The target is a DUF2262 domain-containing protein from Bacillota, and the sequence shown may be just one domain of it.

Target sequence: MSNIKYNEKEEAYELPYKLWDTSQTVRFYVESEEEIMKHLSVIAQKLAKLDGSRQHIAEQIIDDGFYEGSDAEALAKVLELRNVYVDLDDEDIVVCFETGTDDGYMKDFISVELFADMFEIIDWVNS

The starting design is a 63-residue minibinder: SPKTINVLTASEPAFVVFLRRKFGRRRRKELVAEAKEKAGGMTIQDYLSLWLIENYPEYVTLN

Folding the sequences together gives this model.
């Protein structure tokens, strides 16, 4: 039995998934559930990579200059997953999320994309 | 994949995915960089929405 729901406002499918020890709603901008099912094992691998990469993502955020401190372990503990989504590209399965906080430890909310097993930070949400 | 985007209602994730699908990751990155330099007081999404209306009206819906 599938727990996939359709979000009419986003025109996207959603399913629950545990990431960073929290329940997340993962959103898929695709035309049908069949597209998700076709790629399900790769999606799961990419989500597992995201789940295991909290520390590395914090290090990347610091290296790219979005966090004023230098303590990646401290940043990793406060990082939030907002708007987790998956883009099913012909070339790759791209897993994305937005992060940041109003508490001021980061200047802006940023997007992080996992593409070809590399994390890329995109400062797109608030600039 | 969707042929058009409603630039008045699209969420940021929907807009990001649309740009990637129509133009690819490299071109999307270039478009975002250009928008950061040229948008002035506009958001990047508003700048690129106007850019789409002007250059690719066939990709845009407003209703």
């Amino acid at each position: 039995m599938s727990n996939i729901k359709y979000n009419e406002k986003e025109e996207a499918y959603e399913l629950p998934y545990k990431l960073w020890d929290t329940s997340q709603t993962v959103r898929f901008y695709v035309e049908s559930e069949e597209e998700i099912m076709k790629h399900l094992s790769v999606i799961a691998q990419k989500l597992a990579k995201l789940d295991g990469s909290r520390q590395h993502i914090a290090e990347q955020i610091i290296d790219d200059g979005f966090y004023e401190g230098s303590d990646a372990e401290a940043l990793a503990k406060v990082l939030e997953l907002r708007n987790v989504y998956v883009d099913l590209d012909d070339e790759d399965i791209v897993v994305c999320f937005e992060t940041g906080t109003d508490d001021g430890y980061m200047k802006d909310f940023i997007s992080v994309e996992l593409f070809a097993d590399m994390f890329e930070i995109i400062d797109w949400v608030n600039s | 994949s969707p042929k058009t985007i409603n630039v008045l209602t699209a969420s940021e994730p929907a807009f990001v995915v649309f740009l990637r699908r129509k133009f690819g990751r490299r071109r999307r990155k270039e478009l975002v960089a250009e928008a950061k330099e040229k948008a002035g007081g506009m958001t990047i999404q508003d700048y690129l929405s106007l850019w789409l209306i002007e250059n690719y009206p066939e990709y845009v819906t407003l209703n």

The site is a face of the target's β-strands and the neighboring loops. It mixes aromatic residues (Y29, Y85, F109, F115, W124) with many acidic ones, including E11, D87, D89, E98, E113, E120 and D123. The binder meets it mainly through helices 1 and 2. All structures and binding outcomes here come from computed models, not from measurements. Each trial mutates the best design so far and is compared with it.

## Trial 1: P13A/F15N

P13A/F15N, in helix 1, is predicted to be damaging. In the starting design, the binder's P13 rests against the target's Y29, N83 and Y85, while F15 only grazes the target's W124. The variant cannot be placed reliably, so its contacts are unknown. Both mutations remove nonpolar surface, but their effects cannot be separated.

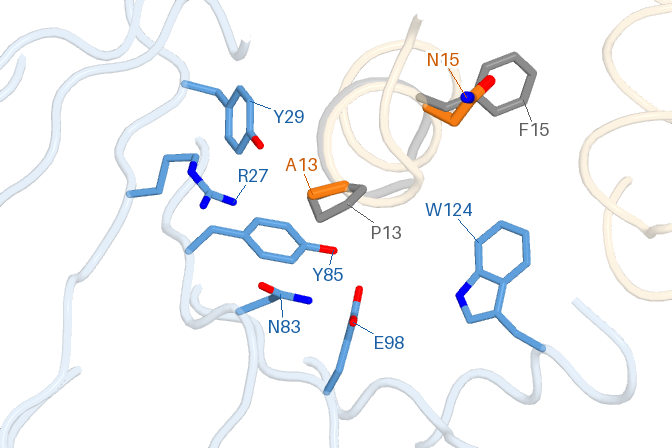
P13A/F15N near the target's Y29, N83, Y85 and W124, with old side chains in gray, new ones in orange and target residues in blue. Here and below, any dashes link polar atoms that lie close in one sampled model; the text goes by what most predictions agree on, which may be fewer bonds.

## Trial 2: R21Q/R28M

The pair R21Q/R28M is predicted to be tolerated. In helix 1, R21 forms a salt bridge with the target's D87 and hydrogen bonds to the backbone of Y29 and L88; glutamine hydrogen bonds only to D87. In helix 2, R28M gives up a salt bridge with the target's E113. The binder's R20 switches its own salt bridge from D89 to E113, which may compensate. The starting design stays.

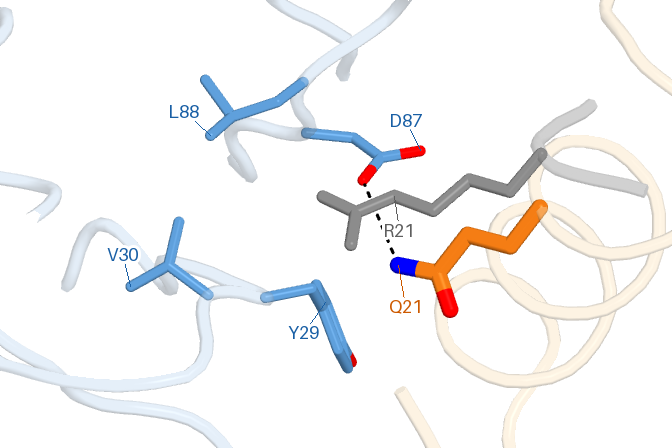
R21Q beside the target's Y29, D87 and L88.

## Trial 3: V17T

V17T is predicted to be damaging. The valine, in helix 1, lies against the target's Y29, Y85 and D87. Threonine has nearly the same shape but swaps a methyl for a hydroxyl, gaining a hydrogen bond to Y85 and losing contact with Y29. The binder's K29 also loses its salt bridge to the target's E120. Nonpolar contact with the tyrosines seems to be worth more here than the new bond.

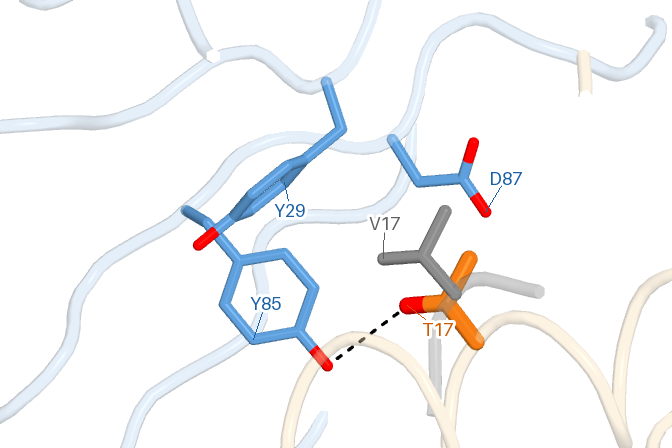
V17T with the target's Y29, Y85 and D87.

## Trial 4: V16P/R20G

Together, V16P/R20G are predicted to be tolerated, and neither is kept. Both sit in helix 1. V16 touches the target's W124, and proline reaches E98 and F109 as well, while glycine gives up R20's salt bridges to the target's D87 and D89. The binder shifts, moving its P13 off the target's Y29 and pairing its E12 with the target's R82. A different arrangement may be offsetting the losses.

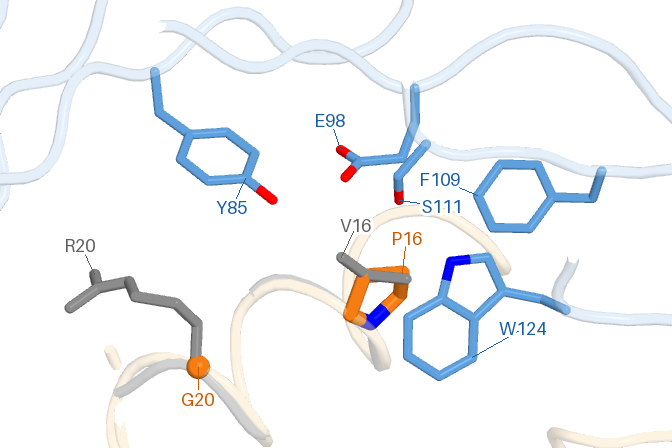
V16P/R20G near the target's E98, F109 and W124, with the old binder laid onto the new pose.

## Trial 5: F15L/V16H

The prediction for F15L/V16H is neutral. Leucine loses F15's faint contact with the target's W124. Histidine stays against W124, as valine does, and adds hydrogen bonds to it and to Y85. Those bonds bring the pair no net gain, perhaps because polar groups must shed water to form them.

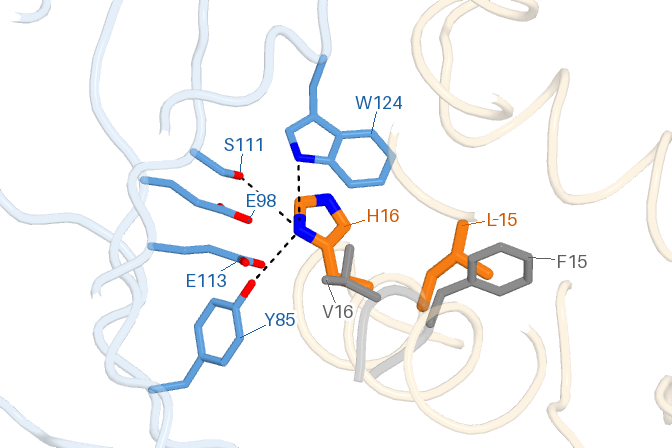
F15L/V16H near the target's Y85 and W124.

## Trial 6: V16I

On its own, V16I is predicted to be tolerated. Isoleucine leans on the target's W124 just as valine does. The extra carbon apparently fits but finds no new partner, so valine stays.

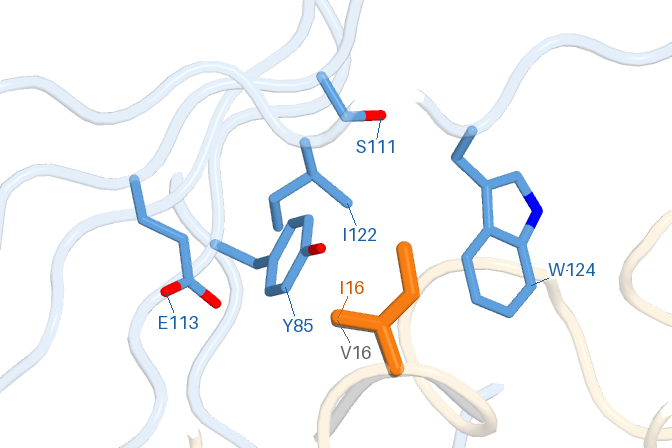
V16I among the target's Y85, I122 and W124.

## Trial 7: R28I

R28I is also predicted to be tolerated. The salt bridge from helix 2 to the target's E113 disappears, and isoleucine makes no lasting contact. As in trial 2, the binder's R20 trades its bridge with D89 for one with E113, suggesting that a nearby positive charge can stand in. The starting design remains the best so far.

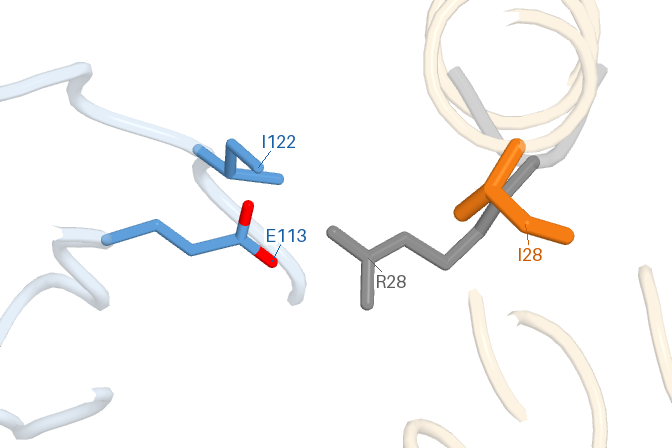
R28I near the target's E113 and I122.

## Trial 8: P13V

P13V is predicted to be damaging. Valine touches the same target residues as proline, Y29, N83 and Y85, so the contacts do not explain the loss. Proline often suits the first turn of a helix, and its rigid ring may both steady helix 1 and fit the tyrosines more closely.

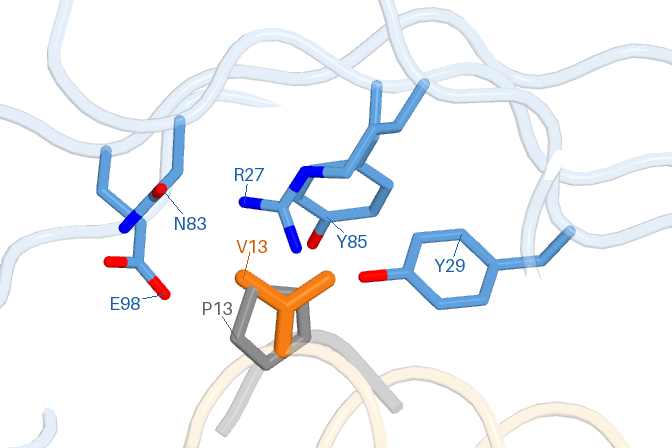
P13V against the target's Y29, N83 and Y85.

## Trial 9: A14D/L48K

The combination A14D/L48K is predicted to be severely damaging. A14, in helix 1, sits against the target's Y29, and L48, in helix 3, just brushes the target's W124. No trustworthy placement emerges for the variant. Aspartate may clash with the tyrosine or be repelled by the acidic surface, and lysine may disturb the binder's own packing; either could be responsible.

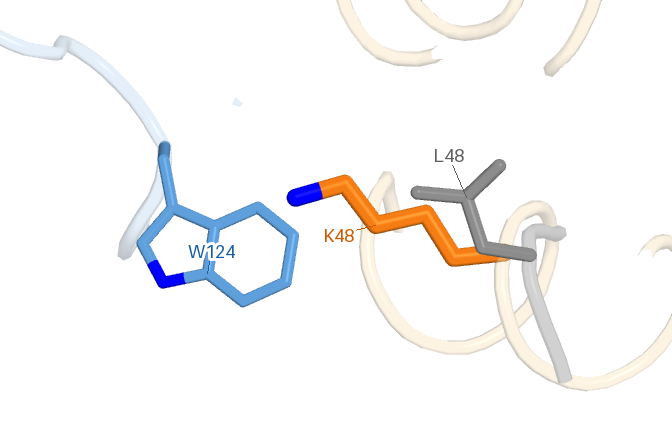
L48K near the target's W124, with the variant laid onto the earlier design's pose.

## Trial 10: F15G/V16P

With F15G/V16P, the predicted effect is severely damaging. The original residues both face the target's W124, though F15 hardly reaches it, and the variant's position is too uncertain to read contacts from. Adjacent glycine and proline could unravel helix 1. V16P is tolerated alongside R20G in trial 4, so proline alone is not a sufficient explanation.

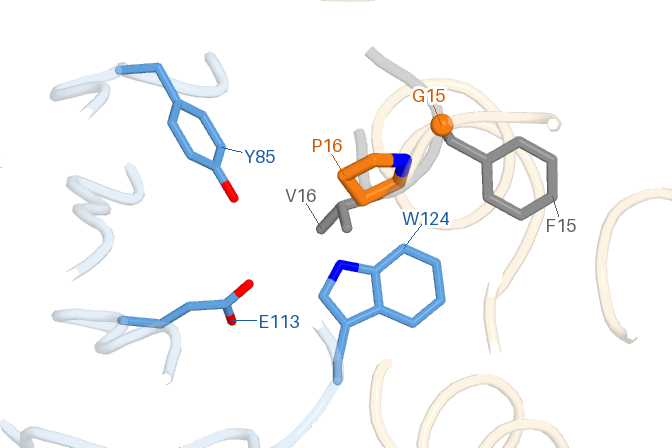
F15G/V16P near the target's Y85 and W124, with the variant laid onto the earlier design's pose.

## Trial 11: E12K

E12K is predicted to be advantageous. At the start of helix 1, glutamate places a negative charge close to the target's E98. Lysine removes that pairing and lies against the target's F109. No new salt bridge appears, so the gain probably comes from relieved repulsion and from the long side chain covering an aromatic ring. This variant becomes the best design so far.

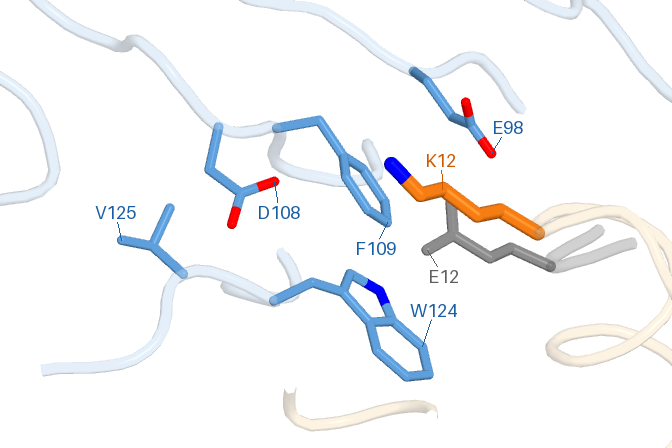
E12K near the target's E98, F109 and W124.

## Trial 12: P2R/R21Q

Added to E12K, P2R/R21Q is predicted to be advantageous, and both mutations are carried forward. P2, in the binder's N-terminal loop, has no consistent partner, whereas arginine lies along the target's E11 and forms a salt bridge with it. R21Q loses the salt bridge to the target's D87 and the hydrogen bond to Y29's backbone, leaving only a light touch on Y29. The new contact makes P2R the likelier source of the gain, though it is not tested alone.

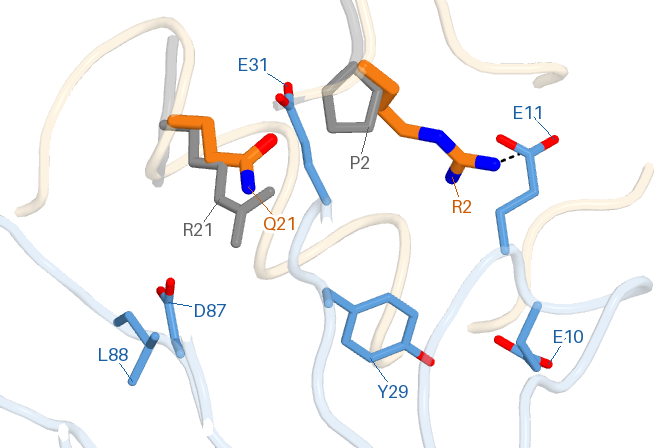
P2R/R21Q with the target's E11, Y29 and D87.

## Trial 13: V16T

V16T is predicted to be tolerated and is not kept. Threonine preserves valine's contact with the target's W124. The same substitution is damaging in the model one residue along, in trial 3, which suggests that position 16 depends less on being fully nonpolar.

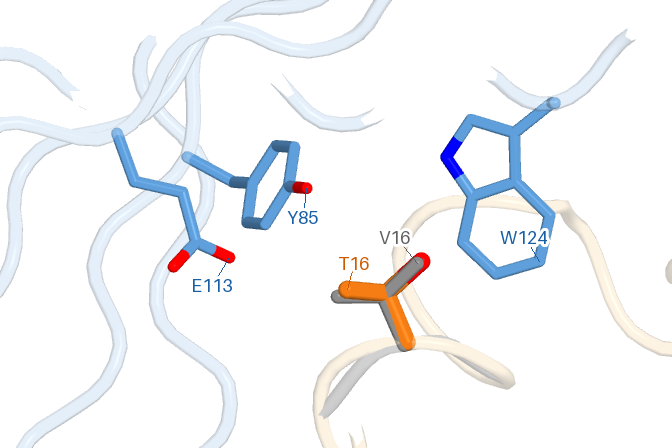
V16T beside the target's Y85 and W124.

## Trial 14: R26E

Reversing a charge in helix 2 with R26E is predicted to be neutral. Neither arginine nor glutamate engages the target consistently. Even against this acidic site, charge seems to matter little at a position outside the interface. R26 is retained.

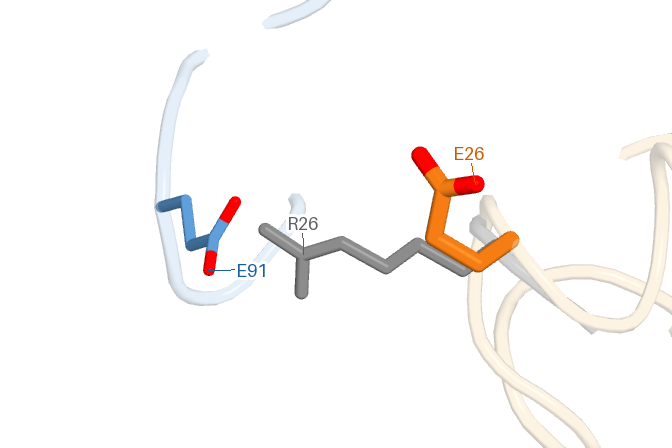
R26E and the target's E91.

## Trial 15: P13M/V16Q

P13M/V16Q is predicted to be strongly damaging. Methionine keeps proline's contacts with the target's Y29, N83 and Y85 but loses the one with E98 seen in the best design so far. Glutamine remains against the target's W124 and adds hydrogen bonds to Y85 and S111, while the binder's K12 loses touch with W124. Trial 8 makes the loss of proline a plausible cause, but V16Q may contribute.

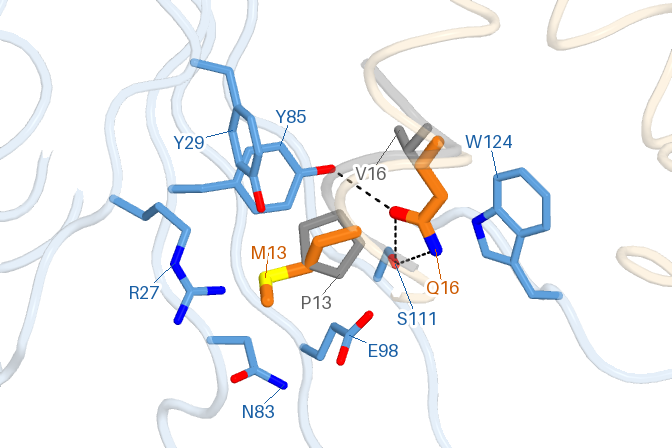
P13M/V16Q among the target's Y29, N83, Y85, E98, S111 and W124.

## Trial 16: R28K/V32I

In helix 2, R28K/V32I is predicted to be advantageous, and both mutations are kept. Lysine preserves arginine's salt bridge to the target's E113. V32 touches the target's W124, and the longer isoleucine reaches I122 too. Farther along, the binder's K36 gains contact with the target's N126 and a backbone hydrogen bond with S127. Fuller nonpolar packing may seat the helix better, although neither mutation is isolated.

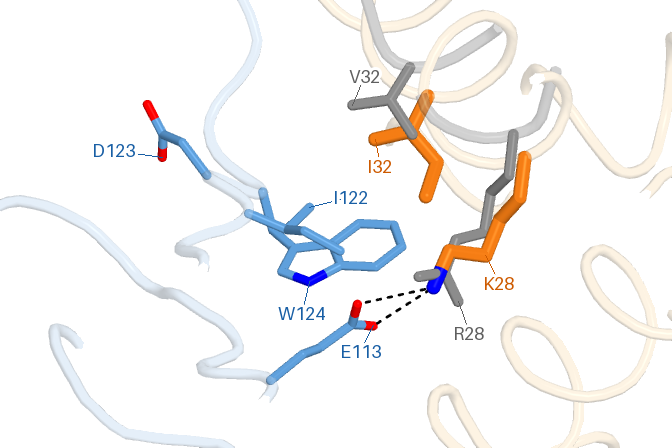
R28K/V32I with the target's E113, I122 and W124.

## What the target wants

The best design overall is the one from trial 16. It carries P2R/E12K/R21Q/R28K/V32I, has a confidently modelled interface, and is predicted to bind far better than the starting design.

Final sequence: SRKTINVLTASKPAFVVFLRQKFGRRRKKELIAEAKEKAGGMTIQDYLSLWLIENYPEYVTLN

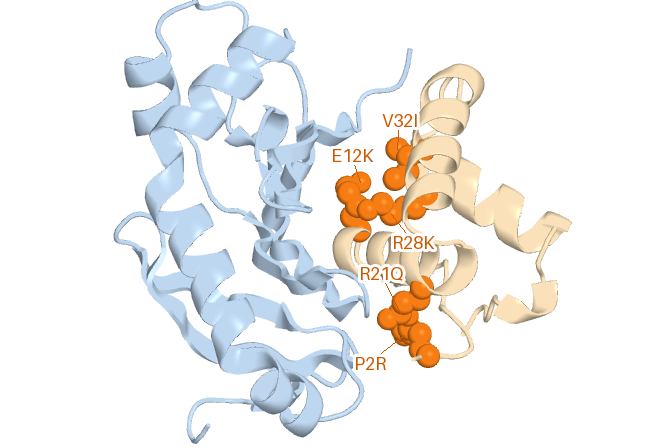
The whole final complex, with the target in pale blue, the binder in pale orange and side chains that differ from the start as orange spheres.

The predictions favor compact nonpolar residues against the target's Y29 and Y85: proline at binder position 13, valine at 17 and, less certainly, alanine at 14. The target's W124 anchors another patch, covered by the binder's K12, V16, I32 and I44. Position 16 accepts valine, isoleucine or threonine, and isoleucine at 32 extends the patch to the target's I122.

Around these patches, the models favor positive side chains facing the target's acids. Lysine at 12, beside E98 and F109, has the clearest support, and arginine at 2 adds a bridge to E11. The binder's R20, R25, K28, K29 and K36 pair with the target's D87, D89, E113, E120 and D123, although the bridges from positions 21 and 28 appear dispensable.

The predictions argue against replacing P13, putting a hydroxyl at 17 or placing an acid near the target's E98. They also disfavor A14D combined with L48K, and glycine beside proline in helix 1. Extra hydrogen bonds at positions 16 and 17 bring no predicted gain in the variants tried.